The target is a primase-like DNA-binding domain-containing protein from Streptomyces, or possibly one domain of it.

Target sequence: MQDTASPTSAFVRERCQTGPTCSVPVDDLWNVWREWAEDNGVRAGTKQVFGRNLLSVVPQLNRSRPRAPSGDERIATYHGIALSG

The starting design is a 92-residue helical minibinder: SEREDLIDTVHYLFAEYMTILVRISEKMPVSEEIIEAVANGFIESVRKAVKVSEEVLGKLKEEFISLFRDYLKTGSWTFFNRYREFLEELFQ

Structure prediction before any mutation:
């Protein structure tokens, strides 16, 4: 039987931690995914597709963008996942 | 939209303050006084960030505390998604 695990699930297993106190900026996670994908011969795809795949692998996580007081910076963040290193 | 921005702002603050409570619970039993204090901190940061009624703030606080207690009982951390669903319904 073929391994049904996705490249996204492998990435999460290898480079991420999940849990109720974890968080990571969307762009930081996307950049590490692109690097990992290149190193593993996997097509990185788009940020949008990666985000959808990530939510499928870690259904507890949620994304939010806080409103900056000045309105000049908004940092989209995943809650429930972080980079482990 | 203005509604989506409101929800995202409140949810971000929810996640920040819920994280504080969860981290405390990993180190020690969480008293009702601690739950109340952190929940009040969450509400004060919402009050400063967005314009909503005191009635709405009360509902935000009740759900915050409810989801934390559910987490303590079950060990399940579904609260990020549950709070967003709550916000979507509250701010229809």
């Amino acid at each position: 039987m073929q391994d049904t695990a996705s490249p996204t699930s492998a990435f999460v297993r290898e480079r991420c931690q999940t849990g109720p106190t974890c968080s990571v900026p969307v762009d930081d996670l996307w950049n590490v995914w692109r690097e990992w994908a290149e190193d593993n011969g996997v097509r990185a795809g788009t940020k949008q597709v990666f985000g959808r795949n990530l939510l499928s692998v870690v259904p507890q996580l949620n994304r939010s963008r806080p409103r900056a007081p000045s309105g000049d910076e908004r940092i989209a963040t995943y809650h429930g996942i972080a980079l482990s290193g | 939209s203005e509604r989506e921005d409101l929800i995202d702002t409140v949810h971000y603050l929810f996640a920040e303050y819920m994280t504080i409570l969860v981290r405390i619970s990993e180190k020690m039993p969480v008293s009702e006084e601690i739950i109340e204090a952190v929940a009040n901190g969450f509400i004060e940061s919402v009050r400063k960030a967005v314009k909503v009624s005191e009635e709405v703030l009360g509902k935000l606080k009740e759900e915050f505390i409810s989801l934390f207690r559910d987490y303590l009982k079950t060990g399940s951390w579904t609260f990020f998604n549950r709070y967003r669903e709550f916000l979507e319904e509250l701010f229809q």

The site on the target spans strand residues N62, R63, S64 and H79 and nearby loops, which include P20, T21, Q60, R65, R67, R74 and G80. All structures and binding effects here come from computation, not experiment. Mutations always refer to the binder, and each variant is compared with the incumbent, the best design so far.

## H11Y

Binder H11, on helix 1, rests against target N62. What does tyrosine do in its place?

The variant ranks better, and H11Y is carried forward. Tyrosine reaches target S64 as well as N62, although binder R84 stops packing against N62. The larger ring probably covers the strand more fully.

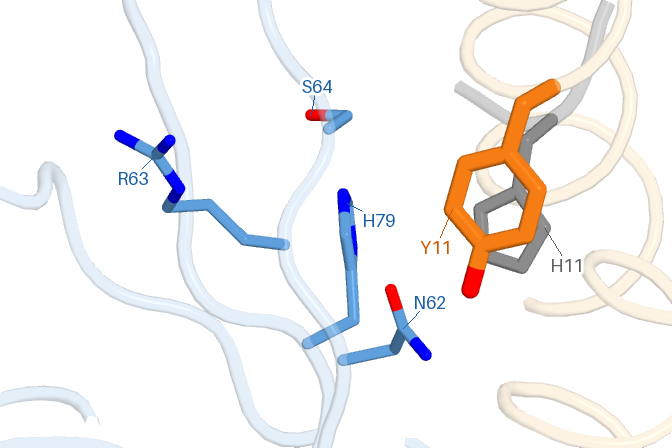
H11Y is shown with the old side chain in gray, the new one in orange, and target N62, R63, S64 and H79 in blue. Dashes in these pictures mark polar contacts in a single prediction; the text follows the consensus of the predictions, so the two can differ.

## F80H

On helix 4, binder F80 touches target P20, H79 and G80. How does histidine compare?

Predicted binding is greatly reduced, and no reliable bound arrangement emerges. A smaller, more polar ring may be a poor partner for the nonpolar proline.

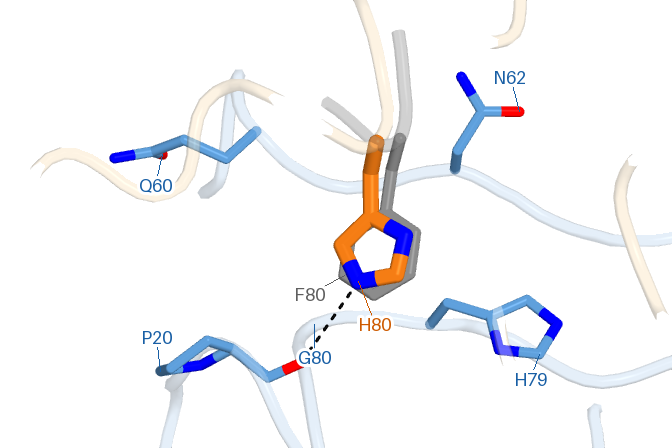
F80H is shown with target P20, H79 and G80.

## Y12I

In the incumbent, Y12 on helix 1 lies against target R74. What follows from a mutation to isoleucine?

This variant ranks far worse and cannot be placed on the target with confidence. A short, branched side chain probably cannot replace the flat face that tyrosine offers an arginine.

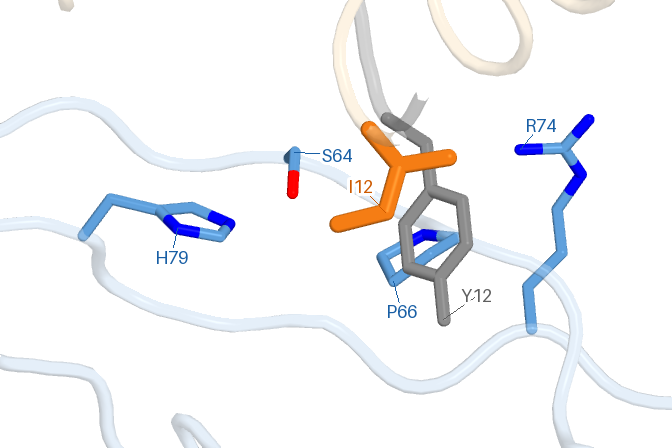
Y12I appears beside target S64, P66, R74 and H79.

## W77Y

Binder W77 sits in a loop and contacts target T18, G19, P20, Q60 and G80. How does tyrosine fare there?

Predicted affinity is much lower. Tyrosine forms hydrogen bonds to the target backbone at G19 and G80 and keeps the packing except at T18. Those bonds apparently do not make up for tryptophan's broader surface.

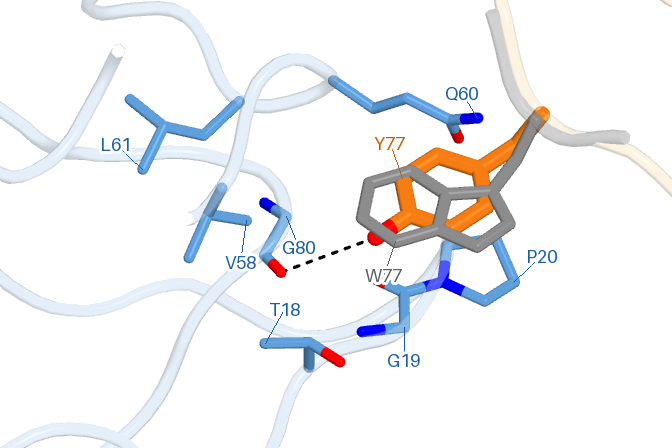
W77Y is drawn with target T18, G19, P20, Q60 and G80.

## D8L

Binder D8, on helix 1, leans on target R65. What if it becomes leucine?

The mutation is expected to hurt badly, and the binding mode becomes uncertain. Leucine removes a negative charge beside an arginine, which may explain the loss.

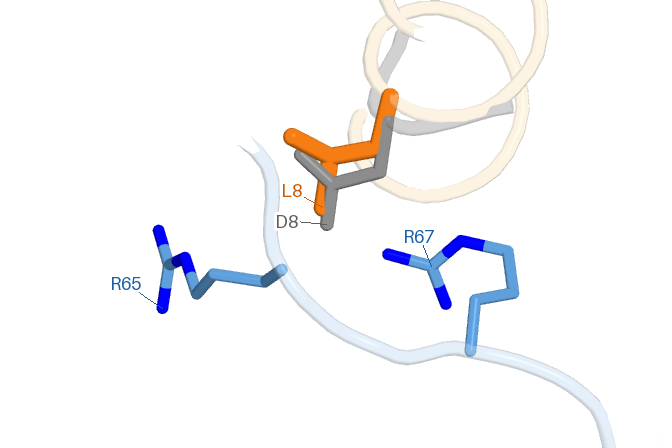
D8L is shown near target R65 and R67.

## F80Y

The binder's F80 still meets target P20, H79 and G80. What does adding a hydroxyl, to make tyrosine, change?

Predicted binding is improved, so F80Y joins H11Y in the incumbent. Tyrosine hydrogen-bonds to the backbone of target P20 and packs against P20 and H79, though no longer G80. Elsewhere, binder D8 and Y11 gain contacts with target R74 and R63, respectively, while binder W77 loses target T18. The likely benefit is a polar anchor added to an intact ring.

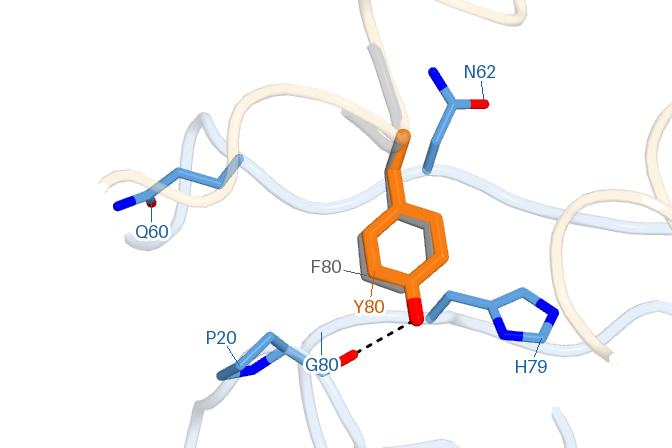
F80Y appears with target P20, H79 and G80.

## Y11F

Binder Y11 now lies along target N62, R63 and S64. What happens with phenylalanine, which lacks the hydroxyl?

The variant ranks worse, and Y11 stays. Phenylalanine keeps target N62 and S64 but trades R63 for H79. Target R74 also loses its salt bridge and packing with binder D8 and its hydrogen bond with binder T9. The hydroxyl may help seat helix 1.

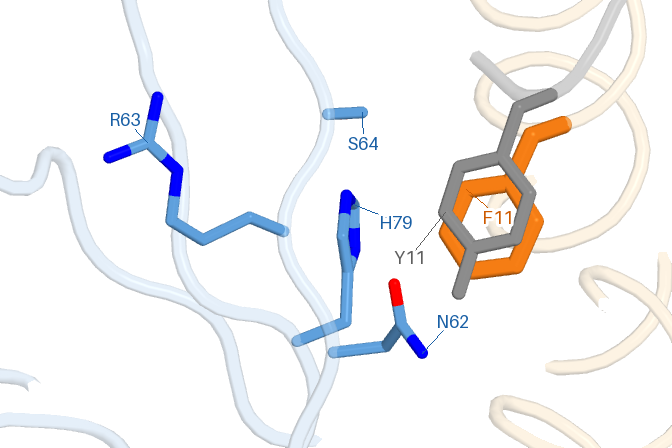
Y11F is drawn beside target N62, R63, S64 and H79.

## A15E

The small binder residue A15, on helix 1, touches target H79. What is the effect of glutamate?

It is predicted to weaken binding sharply, leaving no dependable model of the complex. There is probably too little room for a long, charged side chain.

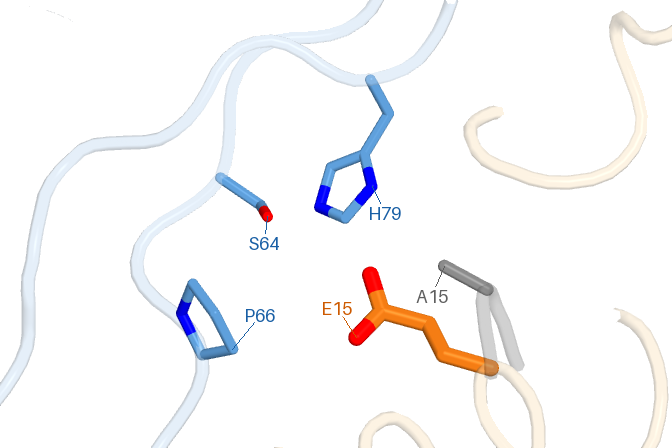
A15E is shown with target S64, P66 and H79.

## R84T

From helix 4, binder R84 hydrogen-bonds to target N62 and the backbone of R63. How does threonine perform?

It ranks far worse, with the binder's placement unresolved. Threonine can form hydrogen bonds, but is probably too short to reach these partners.

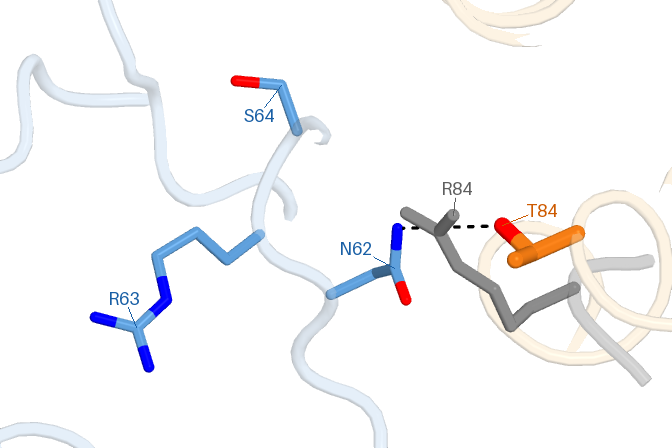
R84T appears near target N62, R63 and S64.

## D5L

Binder D5, early in helix 1, makes a salt bridge and a backbone hydrogen bond with target R74. What does leucine do here?

Predicted affinity is far lower. Leucine rests against target R67 instead. Binder D8 loses its packing and T9 its hydrogen bond with target R74, and binder R23 loses a hydrogen bond to the backbone of target T21. Nonpolar contact seems a poor substitute for the charge pair.

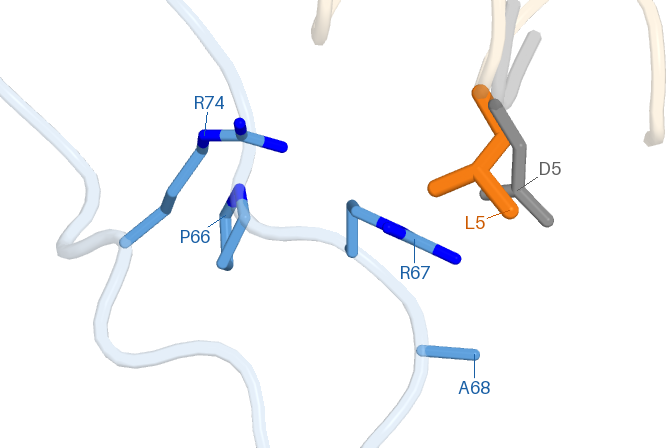
D5L is drawn with target P66, R67 and R74.

## E26Q

At the other end of helix 1, binder E26 only grazes target T21. Does a mutation to neutral glutamine matter?

Predicted binding is essentially unchanged, and the incumbent keeps E26. Glutamine brushes target P20 and T21, while binder T9 loses its hydrogen bond to target R74 and binder Y12 its contact with target S64. Charge at this edge appears to matter little.

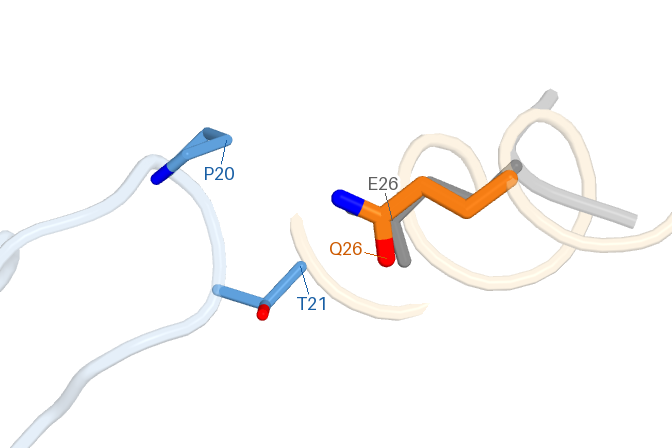
E26Q is shown beside target P20 and T21.

## F79Y

Binder F79, on helix 4, makes only slight contact with target P20. Where does a tyrosine variant rank?

It ranks worse. Tyrosine is just as marginal at the interface, but binder D8 stops packing against target R65 and R74, and binder T9 loses its hydrogen bond to R74. The local contacts explain neither these distant changes nor the outcome.

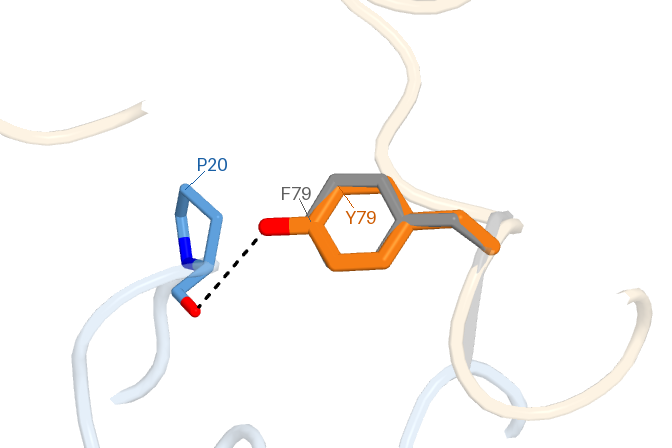
F79Y appears with target P20.

## W77T

The binder's loop residue W77 currently covers target G19, P20, Q60 and G80. What comes of substituting threonine?

Predicted binding is severely reduced, and no trustworthy pose is found. Together with W77Y, this suggests that the patch needs tryptophan's large double ring.

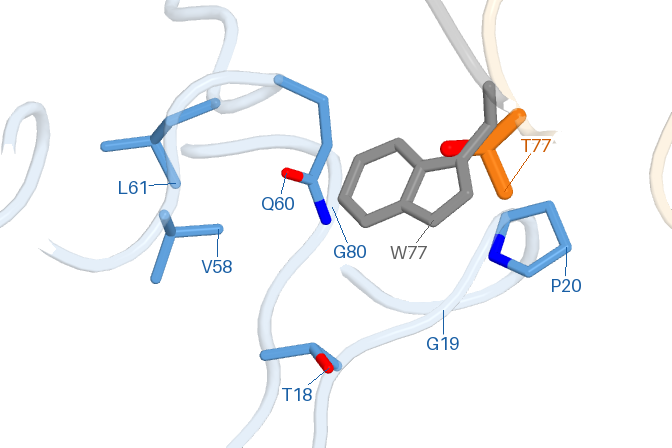
W77T is drawn among target G19, P20, Q60 and G80.

## Y80I

Binder Y80 packs against target P20 and H79 and hydrogen-bonds to the P20 backbone. How does isoleucine compare?

The mutation is expected to hurt greatly. Isoleucine touches target P20 and N62 but loses H79 and the hydrogen bond. Other contacts shift, with binder N81 gaining a hydrogen bond to the backbone of target Q60 and binder T9 losing its bond to target R74. With histidine also disfavored, a six-membered aromatic ring seems to fit best.

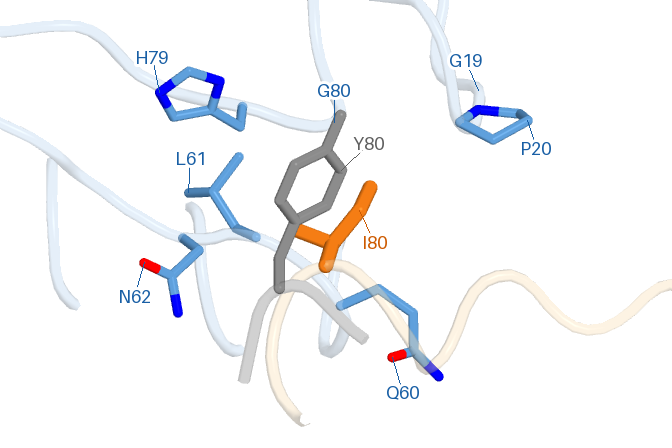
Y80I is shown with target P20, N62 and H79.

## F79M

Binder F79 scarcely reaches target P20. What if flexible methionine replaces it?

The variant ranks far worse, and its bound geometry is uncertain. So slight a contact does not explain this. Since tyrosine is also disfavored, phenylalanine may support the binder's own fold.

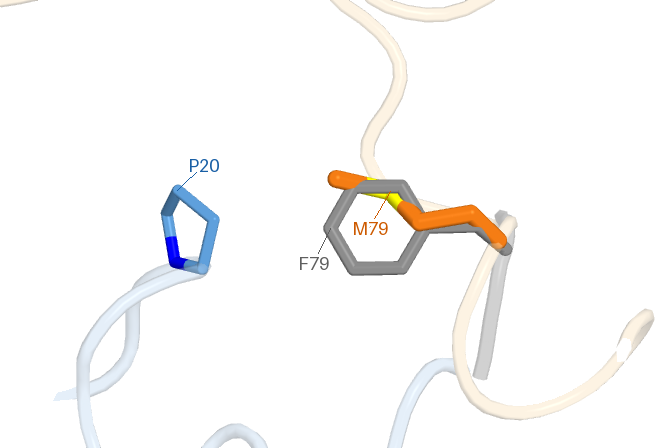
F79M appears near target P20.

## T9D

Binder T9, on helix 1, hydrogen-bonds to target R74. What is the effect of aspartate?

It is predicted to strengthen binding, and T9D is kept. Aspartate forms salt bridges with target R67 and R74, so its charge probably suits this basic patch better than a neutral hydroxyl does.

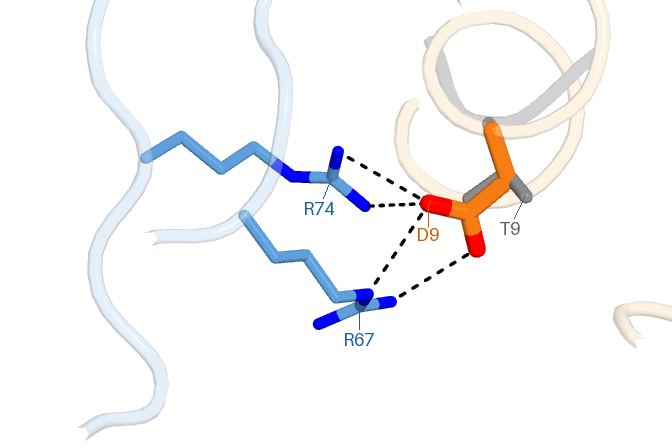
T9D is drawn with target R67 and R74.

## The final design

The best design combines T9D, H11Y and F80Y. It ranks far better than the start, and its interface is predicted with confidence.

Final sequence: SEREDLIDDVYYLFAEYMTILVRISEKMPVSEEIIEAVANGFIESVRKAVKVSEEVLGKLKEEFISLFRDYLKTGSWTFYNRYREFLEELFQ

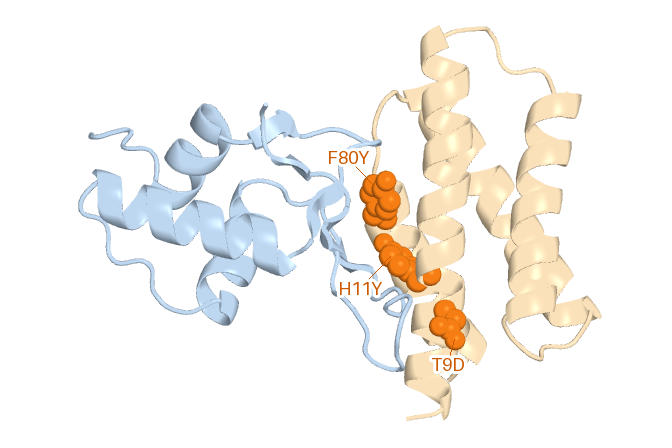
The final complex is shown with the target in pale blue, the binder in pale orange, and the mutated side chains as orange spheres.

## What the target wants

The predictions favor acidic side chains at binder positions 5, 8 and 9, facing target R65, R67 and R74. Further along helix 1, they favor tyrosines at 11 and 12, against target N62 to S64 and P66, and a small residue at 15, against target H79.

Around target P20, the preferred binder residues are tryptophan at 77 and tyrosine at 80, which combines ring packing with a backbone hydrogen bond. The long binder R84 supplies hydrogen bonds to target N62 and R63. Binder F79 is worth keeping despite its slight contact, while position 26 tolerates glutamine.

The predictions argue against replacing the acids at 5 and 8 with hydrophobic residues, putting a long, charged side chain at 15, shortening R84, or shrinking the aromatic side chains, even when a smaller one offers new hydrogen bonds.